User: Which surface of this bacterial CENP-V/GFA domain protein does the minibinder cover?

Target: MYTASCLCAEIEIQITGPITDIIHCHCSKCRKSTGSAYATNGFVLKQDLLIVKGESLINSYCPNTHSSRHFCQNCASPLYNENSQDPMRVRIRLGMLDSDIAERPGSHNFVTSKANWDKFNDKLPHYKGQEPHRSEAPSAAECDR

Starting binder: GLEEELAKVSPIYLAYTIRDVRKAIELTESPELIKRYEKLYLDMIEYARKRGIDLSKYMTPEEAEEERRFRRRLRRRQ

Predicted complex (target, then binder):
């Protein structure tokens, strides 16, 4: 079991199952939504993400009819994203984790949109889009460039 | 219910969810959670079968064989 929280600690989350398909996403949407050179994202089953404190402080931005990006309305910390075509999983931002975890990132994705002021310092594979064993439905793609 | 939720899931995301539930069963030590995940797994497999969804389209041959072995093992326990 892992623990997570927003910057102001008014939202607390528990993750009771494994995190899968962890990647570093360099797409422009991930960079803008996290304010960083890339976002580190992973899937958890929705039933494994438990909001134990501060659920009323979670607000969302919905860029289209399928996608929602959830964040703390008090401190703006990004937490997780949802996709209405993939309703049984959530895509968490690993930056909210307070616990050390056993799982590790598998790749850098959308590297053609990488910030030019950031530098790779690992040997993970680089992909222009999603990693080879994963694709997303075109109408619900979280990242498209 | 579950069938109503699964009707919203595109076939590719159904395949990924099934794989992620299998990973959860393999990584979880709690017998209570394992039982919950196993029920979910089998319900999703049966849903795919009833709807004619070919999950192997979204897997490598190795992944598909792994899933078949897992299903066989799971049915012996159920």
């Amino acid at each position: 079991m892992y623990t997570a929280s927003c910057l102001c600690a008014e939202i607390e989350i528990q993750i009771t199952g494994p995190i899968t398909d962890i990647i570093h996403c360099h797409c422009s949407k991930c960079r803008k939504s996290t304010g960083s050179a890339y976002a580190t994202n992973g899937f958890v089953l929705k039933q494994d993400l438990l909001i134990v404190k501060g659920e009323s402080l979670i607000n969302s931005y919905c860029p289209n009819t399928h996608s929602s990006r959830h964040f703390c309305q008090n401190c703006a910390s990004p937490l997780y994203n949802e996709n209405s075509q993939d309703p049984m999983r959530v895509r968490i931002r690993l930056g909210m984790l307070d616990s050390d975890i056993a799982e590790r990132p598998g790749s850098h994705n959308f590297v053609t949109s990488k910030a030019n002021w950031d530098k790779f310092n690992d040997k993970l594979p680089h992909y222009k889009g999603q990693e080879p064993h994963r694709s997303e439905a075109p109408s619900a793609a979280e990242c498209d460039r | 219910g579950l069938e109503e939720e699964l009707a919203k899931v595109s076939p590719i995301y159904l395949a990924y969810t099934i794989r992620d539930v299998r990973k959860a069963i393999e990584l979880t030590e709690s017998p209570e959670l394992i039982k919950r995940y196993e029920k979910l797994y089998l319900d999703m497999i049966e849903y795919a079968r009833k709807r004619g969804i070919d999950l192997s389209k979204y897997m490598t041959p190795e992944e598909a064989e792994e899933e078949r072995r897992f299903r066989r093992r799971l049915r012996r326990r159920q």

Advisor: Its second helix lies across the target's Pro18–Asp21, Gln85–Arg89 and Arg134–Ala137 stretches, while its third reaches target Leu45 and Asp48. All structures and binding effects here are computed, with no experimental measurements behind them.

User: What do D20R and K39R do together?

Advisor: Binder Asp20 hydrogen-bonds to target Thr20 and forms a salt bridge with Arg89; binder Lys39 has no stable contact. The pair brings a large predicted loss, and the variant cannot be placed reliably. Putting a positive charge opposite target Arg89 is the likelier cause, though neither edit is isolated.

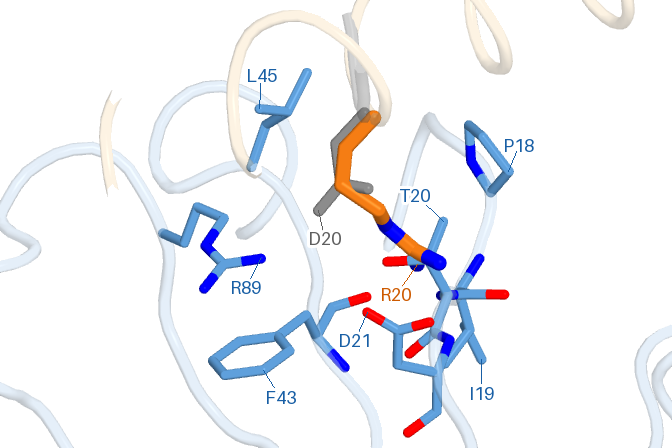
D20R overlaid on the parent's pose near target Thr20, Asp21 and Arg89, with the old side chain gray, the new orange and target residues blue. Here and below, any dashes link polar atoms that lie close in one sampled model; the text goes by what most predictions agree on, which may be fewer bonds.

User: And V9A with S10T?

Advisor: In the binder's first loop, Val9 rests against target Pro87, and Ser10 shares a backbone hydrogen bond with target Gln85. Predicted affinity increases, making this the parent. Both interactions survive, and the new Thr10 also nestles against Gln85, perhaps through its extra methyl. Binder Lys8 reaches target Pro87, while binder Leu6 leaves target Met88. Either edit could be responsible.

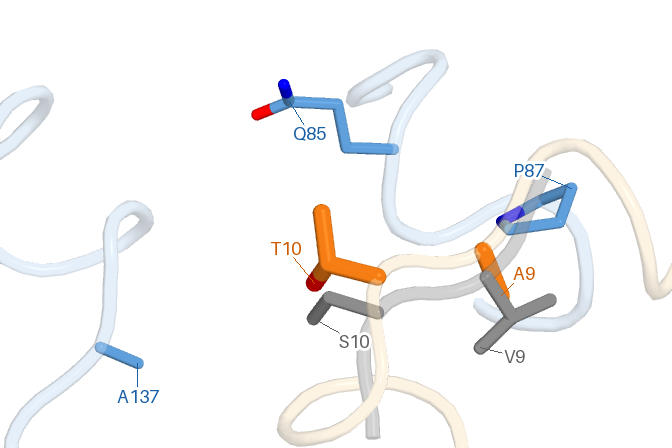
V9A and S10T beside target Gln85 and Pro87.

User: How about Y13V with R19L?

Advisor: On the binder's second helix, Tyr13 hydrogen-bonds to target Asn83 and the Ser139 backbone, touching Gln85, Asp86, Ala137 and Pro138. Binder Arg19 pairs with target Asp21. The variant is predicted to bind much worse. Val13 keeps only Asp86 and Pro138, Leu19 has no lasting partner, and binder Thr10 loses target Gln85. Losing polar anchors probably matters.

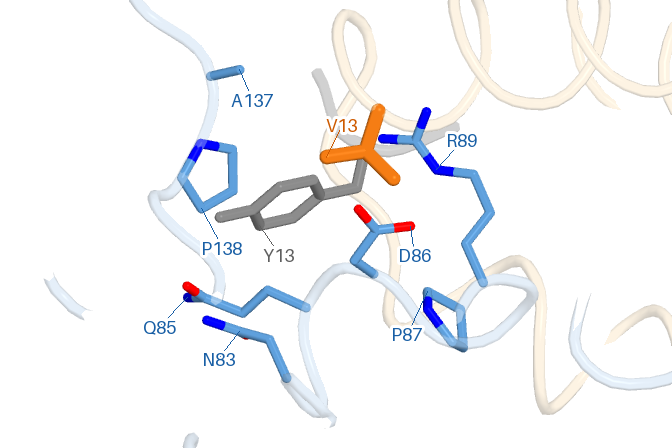
Y13V near target Asn83, Asp86 and Pro138.

User: What about Y13L alone?

Advisor: This replaces the same tyrosine bridging the target's two loops, and the predicted loss is large. Binder Leu13 touches target Gln85 and Pro138 without hydrogen bonding, and binder Thr10 loses its backbone bond. Hydrophobic bulk apparently cannot substitute for the ring and hydroxyl.

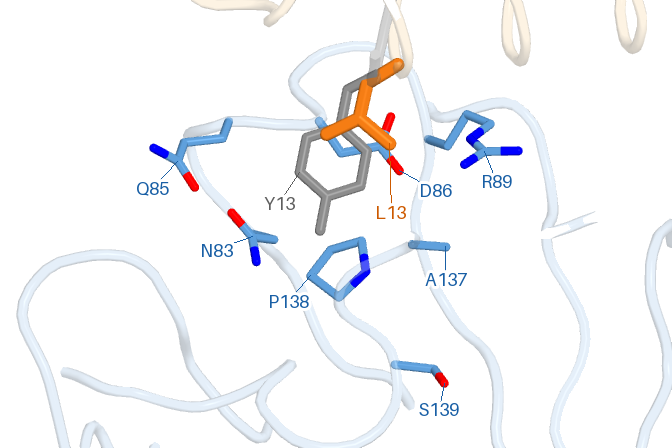
Y13L near target Asn83, Gln85 and Pro138.

User: What happens with L2D and A9I?

Advisor: Binder Leu2 grazes target Met88, and binder Ala9 meets target Pro87. Predicted affinity decreases sharply. Asp2 makes no steady contact, while Ile9 stays against Pro87. Nearby, binder Lys8 leaves Pro87, Glu5 reaches it, and Leu6 and Leu40 meet Met88. These shifts don't explain the result well, though isoleucine may crowd the loop.

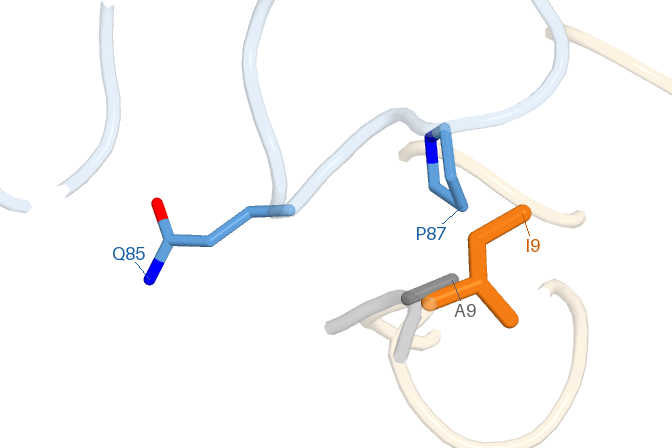
A9I beside target Gln85 and Pro87.

User: And Y16F with A24M?

Advisor: Binder Tyr16 lies against target Arg89 and Arg134 and hydrogen-bonds to the Ser135 backbone; binder Ala24 touches target Pro18. This is a better predicted binder and becomes the parent. Phe16 only brushes the arginines, and binder Arg19 loses its salt bridge, but Met24 spreads across target Pro18, Thr20, Val44 and Leu45. Filling that space plausibly drives the gain, although the edits come together.

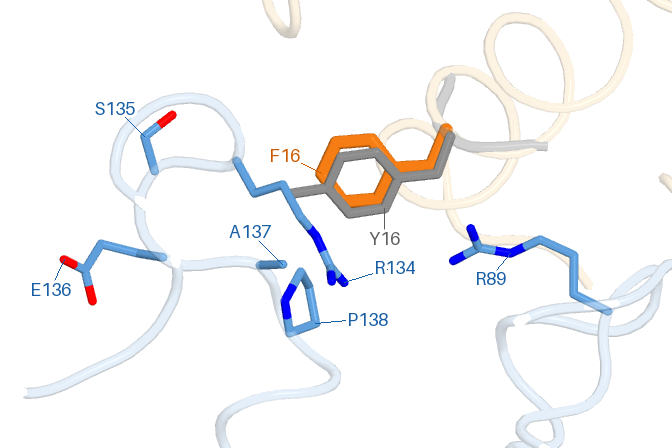
Y16F near target Arg89, Arg134 and Ser135.

User: What do L2K and T17V do?

Advisor: Binder Leu2 and Thr17 both lean on target Met88. The result is a predicted loss. Lys2 has no consistent partner, Val17 touches Met88 and Arg89, and binder Met24 slips off target Val44. Losing either leucine's nonpolar contact or threonine's hydroxyl could be the cost.

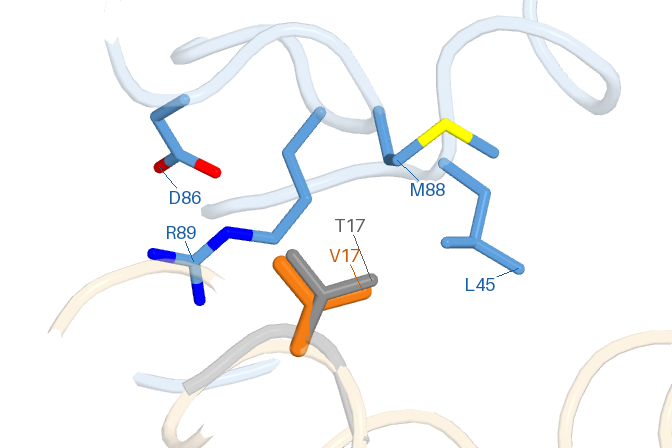
T17V near target Asp86, Met88 and Arg89.

User: And M24K by itself?

Advisor: Binder Met24 covers target Pro18, Thr20, Val44 and Leu45. Lysine gives a predicted gain and is carried forward. It keeps all but Val44 and hydrogen-bonds to target Thr20 and the backbones of Pro18 and Phe43. Its carbon chain probably does methionine's job while its amine satisfies nearby oxygens. Binder Thr17 also gains a hydrogen bond to target Asp86, as does binder Lys23 to target His133 and Ser135.

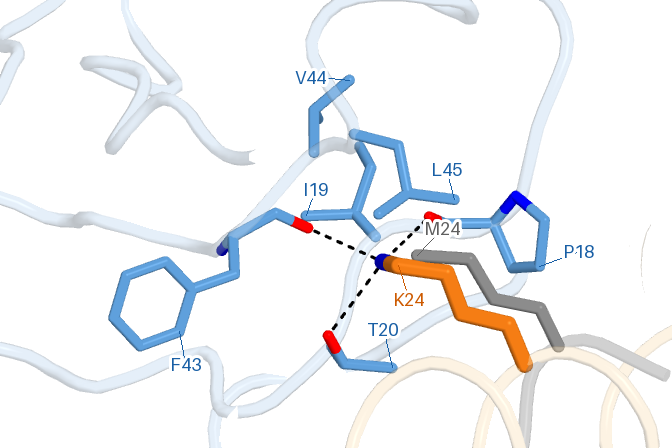
M24K among target Pro18, Thr20, Phe43 and Leu45.

User: How does T10A with R36F fare?

Advisor: Binder Thr10 holds target Gln85, and Arg36, on the binder's third helix, forms a salt bridge with target Asp48. The variant is a far poorer predicted binder, with an uncertain placement. Phenylalanine cannot pair with a carboxylate, and alanine offers Gln85 less surface; either could contribute.

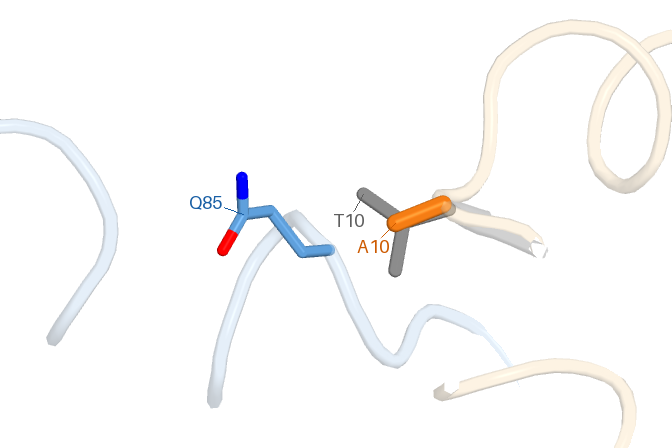
T10A overlaid on the parent's pose beside target Gln85.

User: What about A9I with K23R?

Advisor: Binder Ala9 adjoins target Pro87. Binder Lys23 pairs with target Asp21 and hydrogen-bonds to Ser135 and the His133 backbone. Predicted affinity decreases steeply, and no dependable arrangement emerges. A9I now recurs in a loss, suggesting crowding, but arginine's broader tip might also fit lysine's site badly.

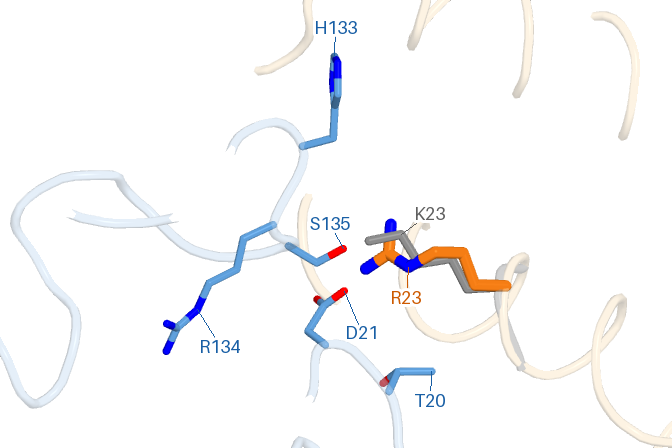
K23R overlaid on the parent's pose near target Asp21, His133 and Ser135.

User: And Y37R?

Advisor: Binder Tyr37 lies against target Pro18, Leu45 and Asp48, hydrogen-bonding to the last. This edit alone causes a large predicted loss and leaves the binding mode unresolved. Arginine could in principle pair with Asp48, so the ring's fit on the nonpolar patch is probably what is missed.

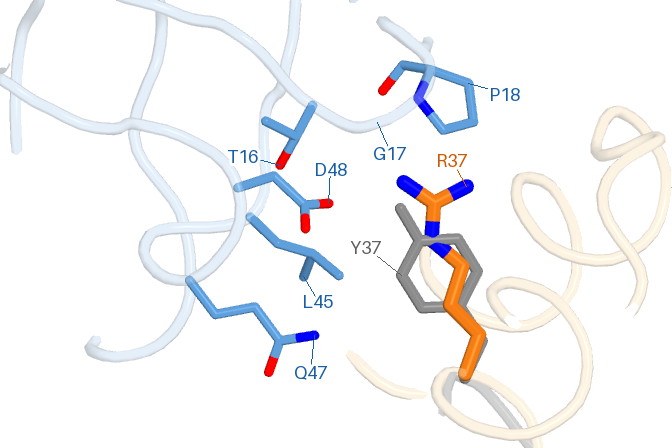
Y37R overlaid on the parent's pose near target Pro18, Leu45 and Asp48.

User: What comes of K8R with Y13Q?

Advisor: Binder Lys8 touches target Pro87. In this parent, binder Tyr13 hydrogen-bonds to target Asn83 and Glu136 and contacts Gln85 and Asp86. The variant is predicted to bind far worse. Arg8 keeps Pro87, but Gln13 retains only Asp86, and binder Thr10, Thr17 and Lys23 lose hydrogen bonds. Like valine and leucine, glutamine seems unable to match tyrosine's reach and shape.

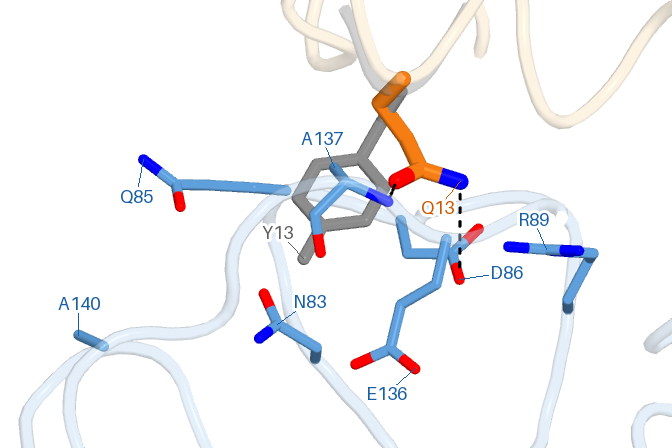
Y13Q near target Asn83, Asp86 and Glu136.

User: And A9M with D20S?

Advisor: Binder Ala9 sits by target Pro87, and binder Asp20 links target Thr20 and Arg89. Predicted affinity decreases greatly, with no trustworthy model of the complex. Serine gives up the salt bridge and methionine adds bulk to the loop, so both are plausible causes.

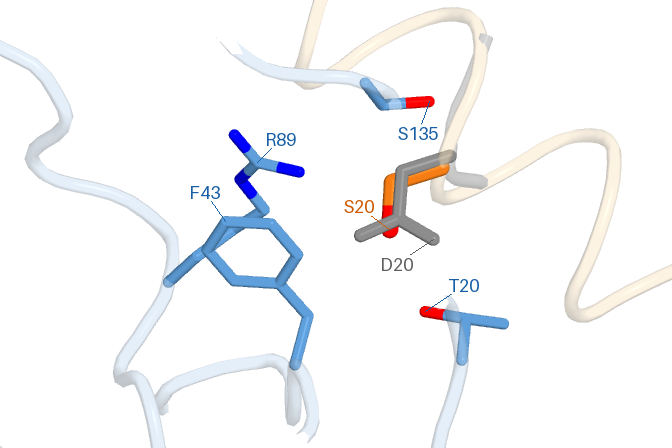
D20S overlaid on the parent's pose near target Thr20 and Arg89.

User: What about R36V with L40I?

Advisor: Binder Arg36 pairs with target Asp48, while binder Leu40 skims target Leu45, Gln47 and Met88. The pair makes a much poorer predicted binder whose position is unclear. Both variants removing Arg36 suffer, which points to the salt bridge, although each carries another edit.

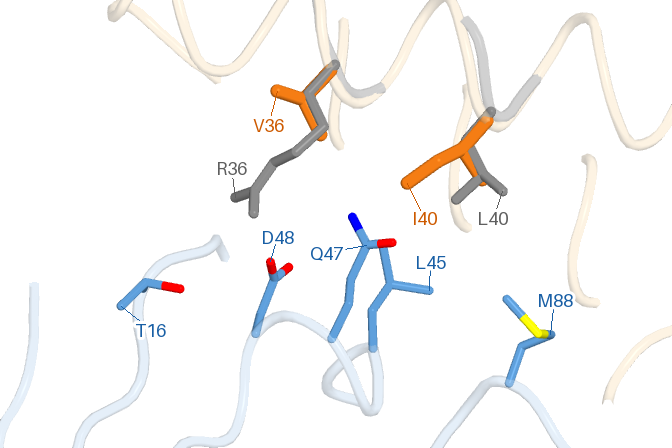
R36V and L40I overlaid on the parent's pose near target Leu45, Gln47 and Asp48.

User: What does F16Y do?

Advisor: Binder Phe16 now rests along target Ser135, Glu136 and Ala137. Predicted affinity is essentially unchanged, so the parent stays. Tyrosine keeps those contacts and hydrogen-bonds to the Ala137 backbone, but binder Lys23 and Glu63 lose hydrogen bonds to the same target loop. The changes may cancel, leaving the hydroxyl optional.

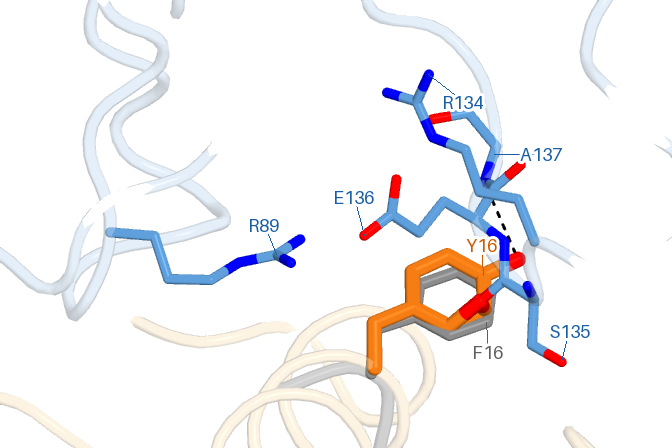
F16Y alongside target Ser135, Glu136 and Ala137.

User: And F16G with R19Q?

Advisor: Binder Phe16 lines that same loop, while binder Arg19 only brushes target Ser135. A large predicted loss follows, and the variant's placement is unreliable. Glycine removes the ring and tends to destabilize helices, making it the stronger suspect.

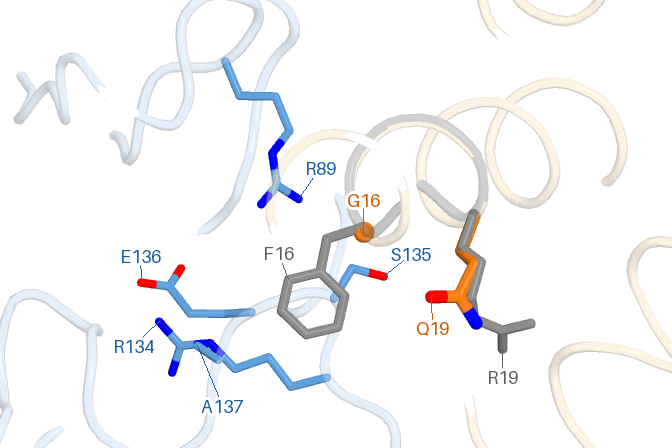
F16G and R19Q overlaid on the parent's pose near target Arg134, Ser135 and Glu136.

User: Which design comes out best overall?

Advisor: The one carrying V9A, S10T, Y16F and, by way of methionine, A24K. It is predicted to bind far better than the start, with a confidently modelled interface.

Final binder: GLEEELAKATPIYLAFTIRDVRKKIELTESPELIKRYEKLYLDMIEYARKRGIDLSKYMTPEEAEEERRFRRRLRRRQ

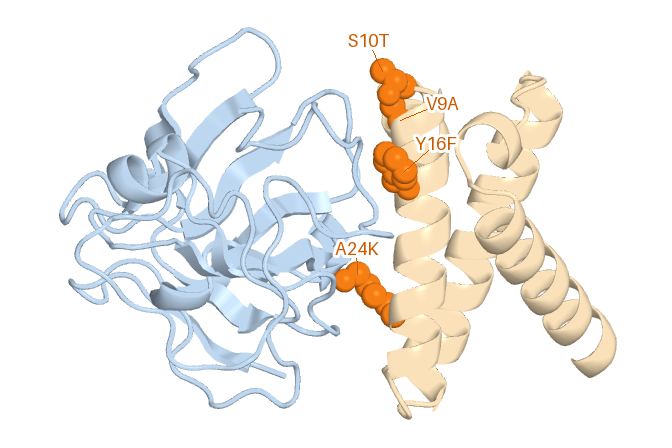
The final complex, with the target pale blue, the binder pale orange and side chains differing from the start as orange spheres.

User: What does this target want from a binder?

Advisor: The predictions favor side chains that combine close packing with polar bonding. Single edits give the clearest evidence: binder Tyr13 between the target's Asn83 and Glu136 loops, binder Tyr37 across target Pro18, Leu45 and Asp48, and binder Lys24 reaching target Thr20 and nearby backbone. At binder position 16, phenylalanine and tyrosine serve about equally.

Paired edits suggest, less firmly, keeping binder Asp20 opposite target Arg89, binder Arg36 opposite target Asp48, and binder Ala9 and Thr10 against target Pro87 and Gln85. The predictions disfavor replacing binder Tyr13 or Tyr37 with the nonaromatic residues tried and, more tentatively, breaking those salt bridges, enlarging binder position 9 or putting glycine at 16.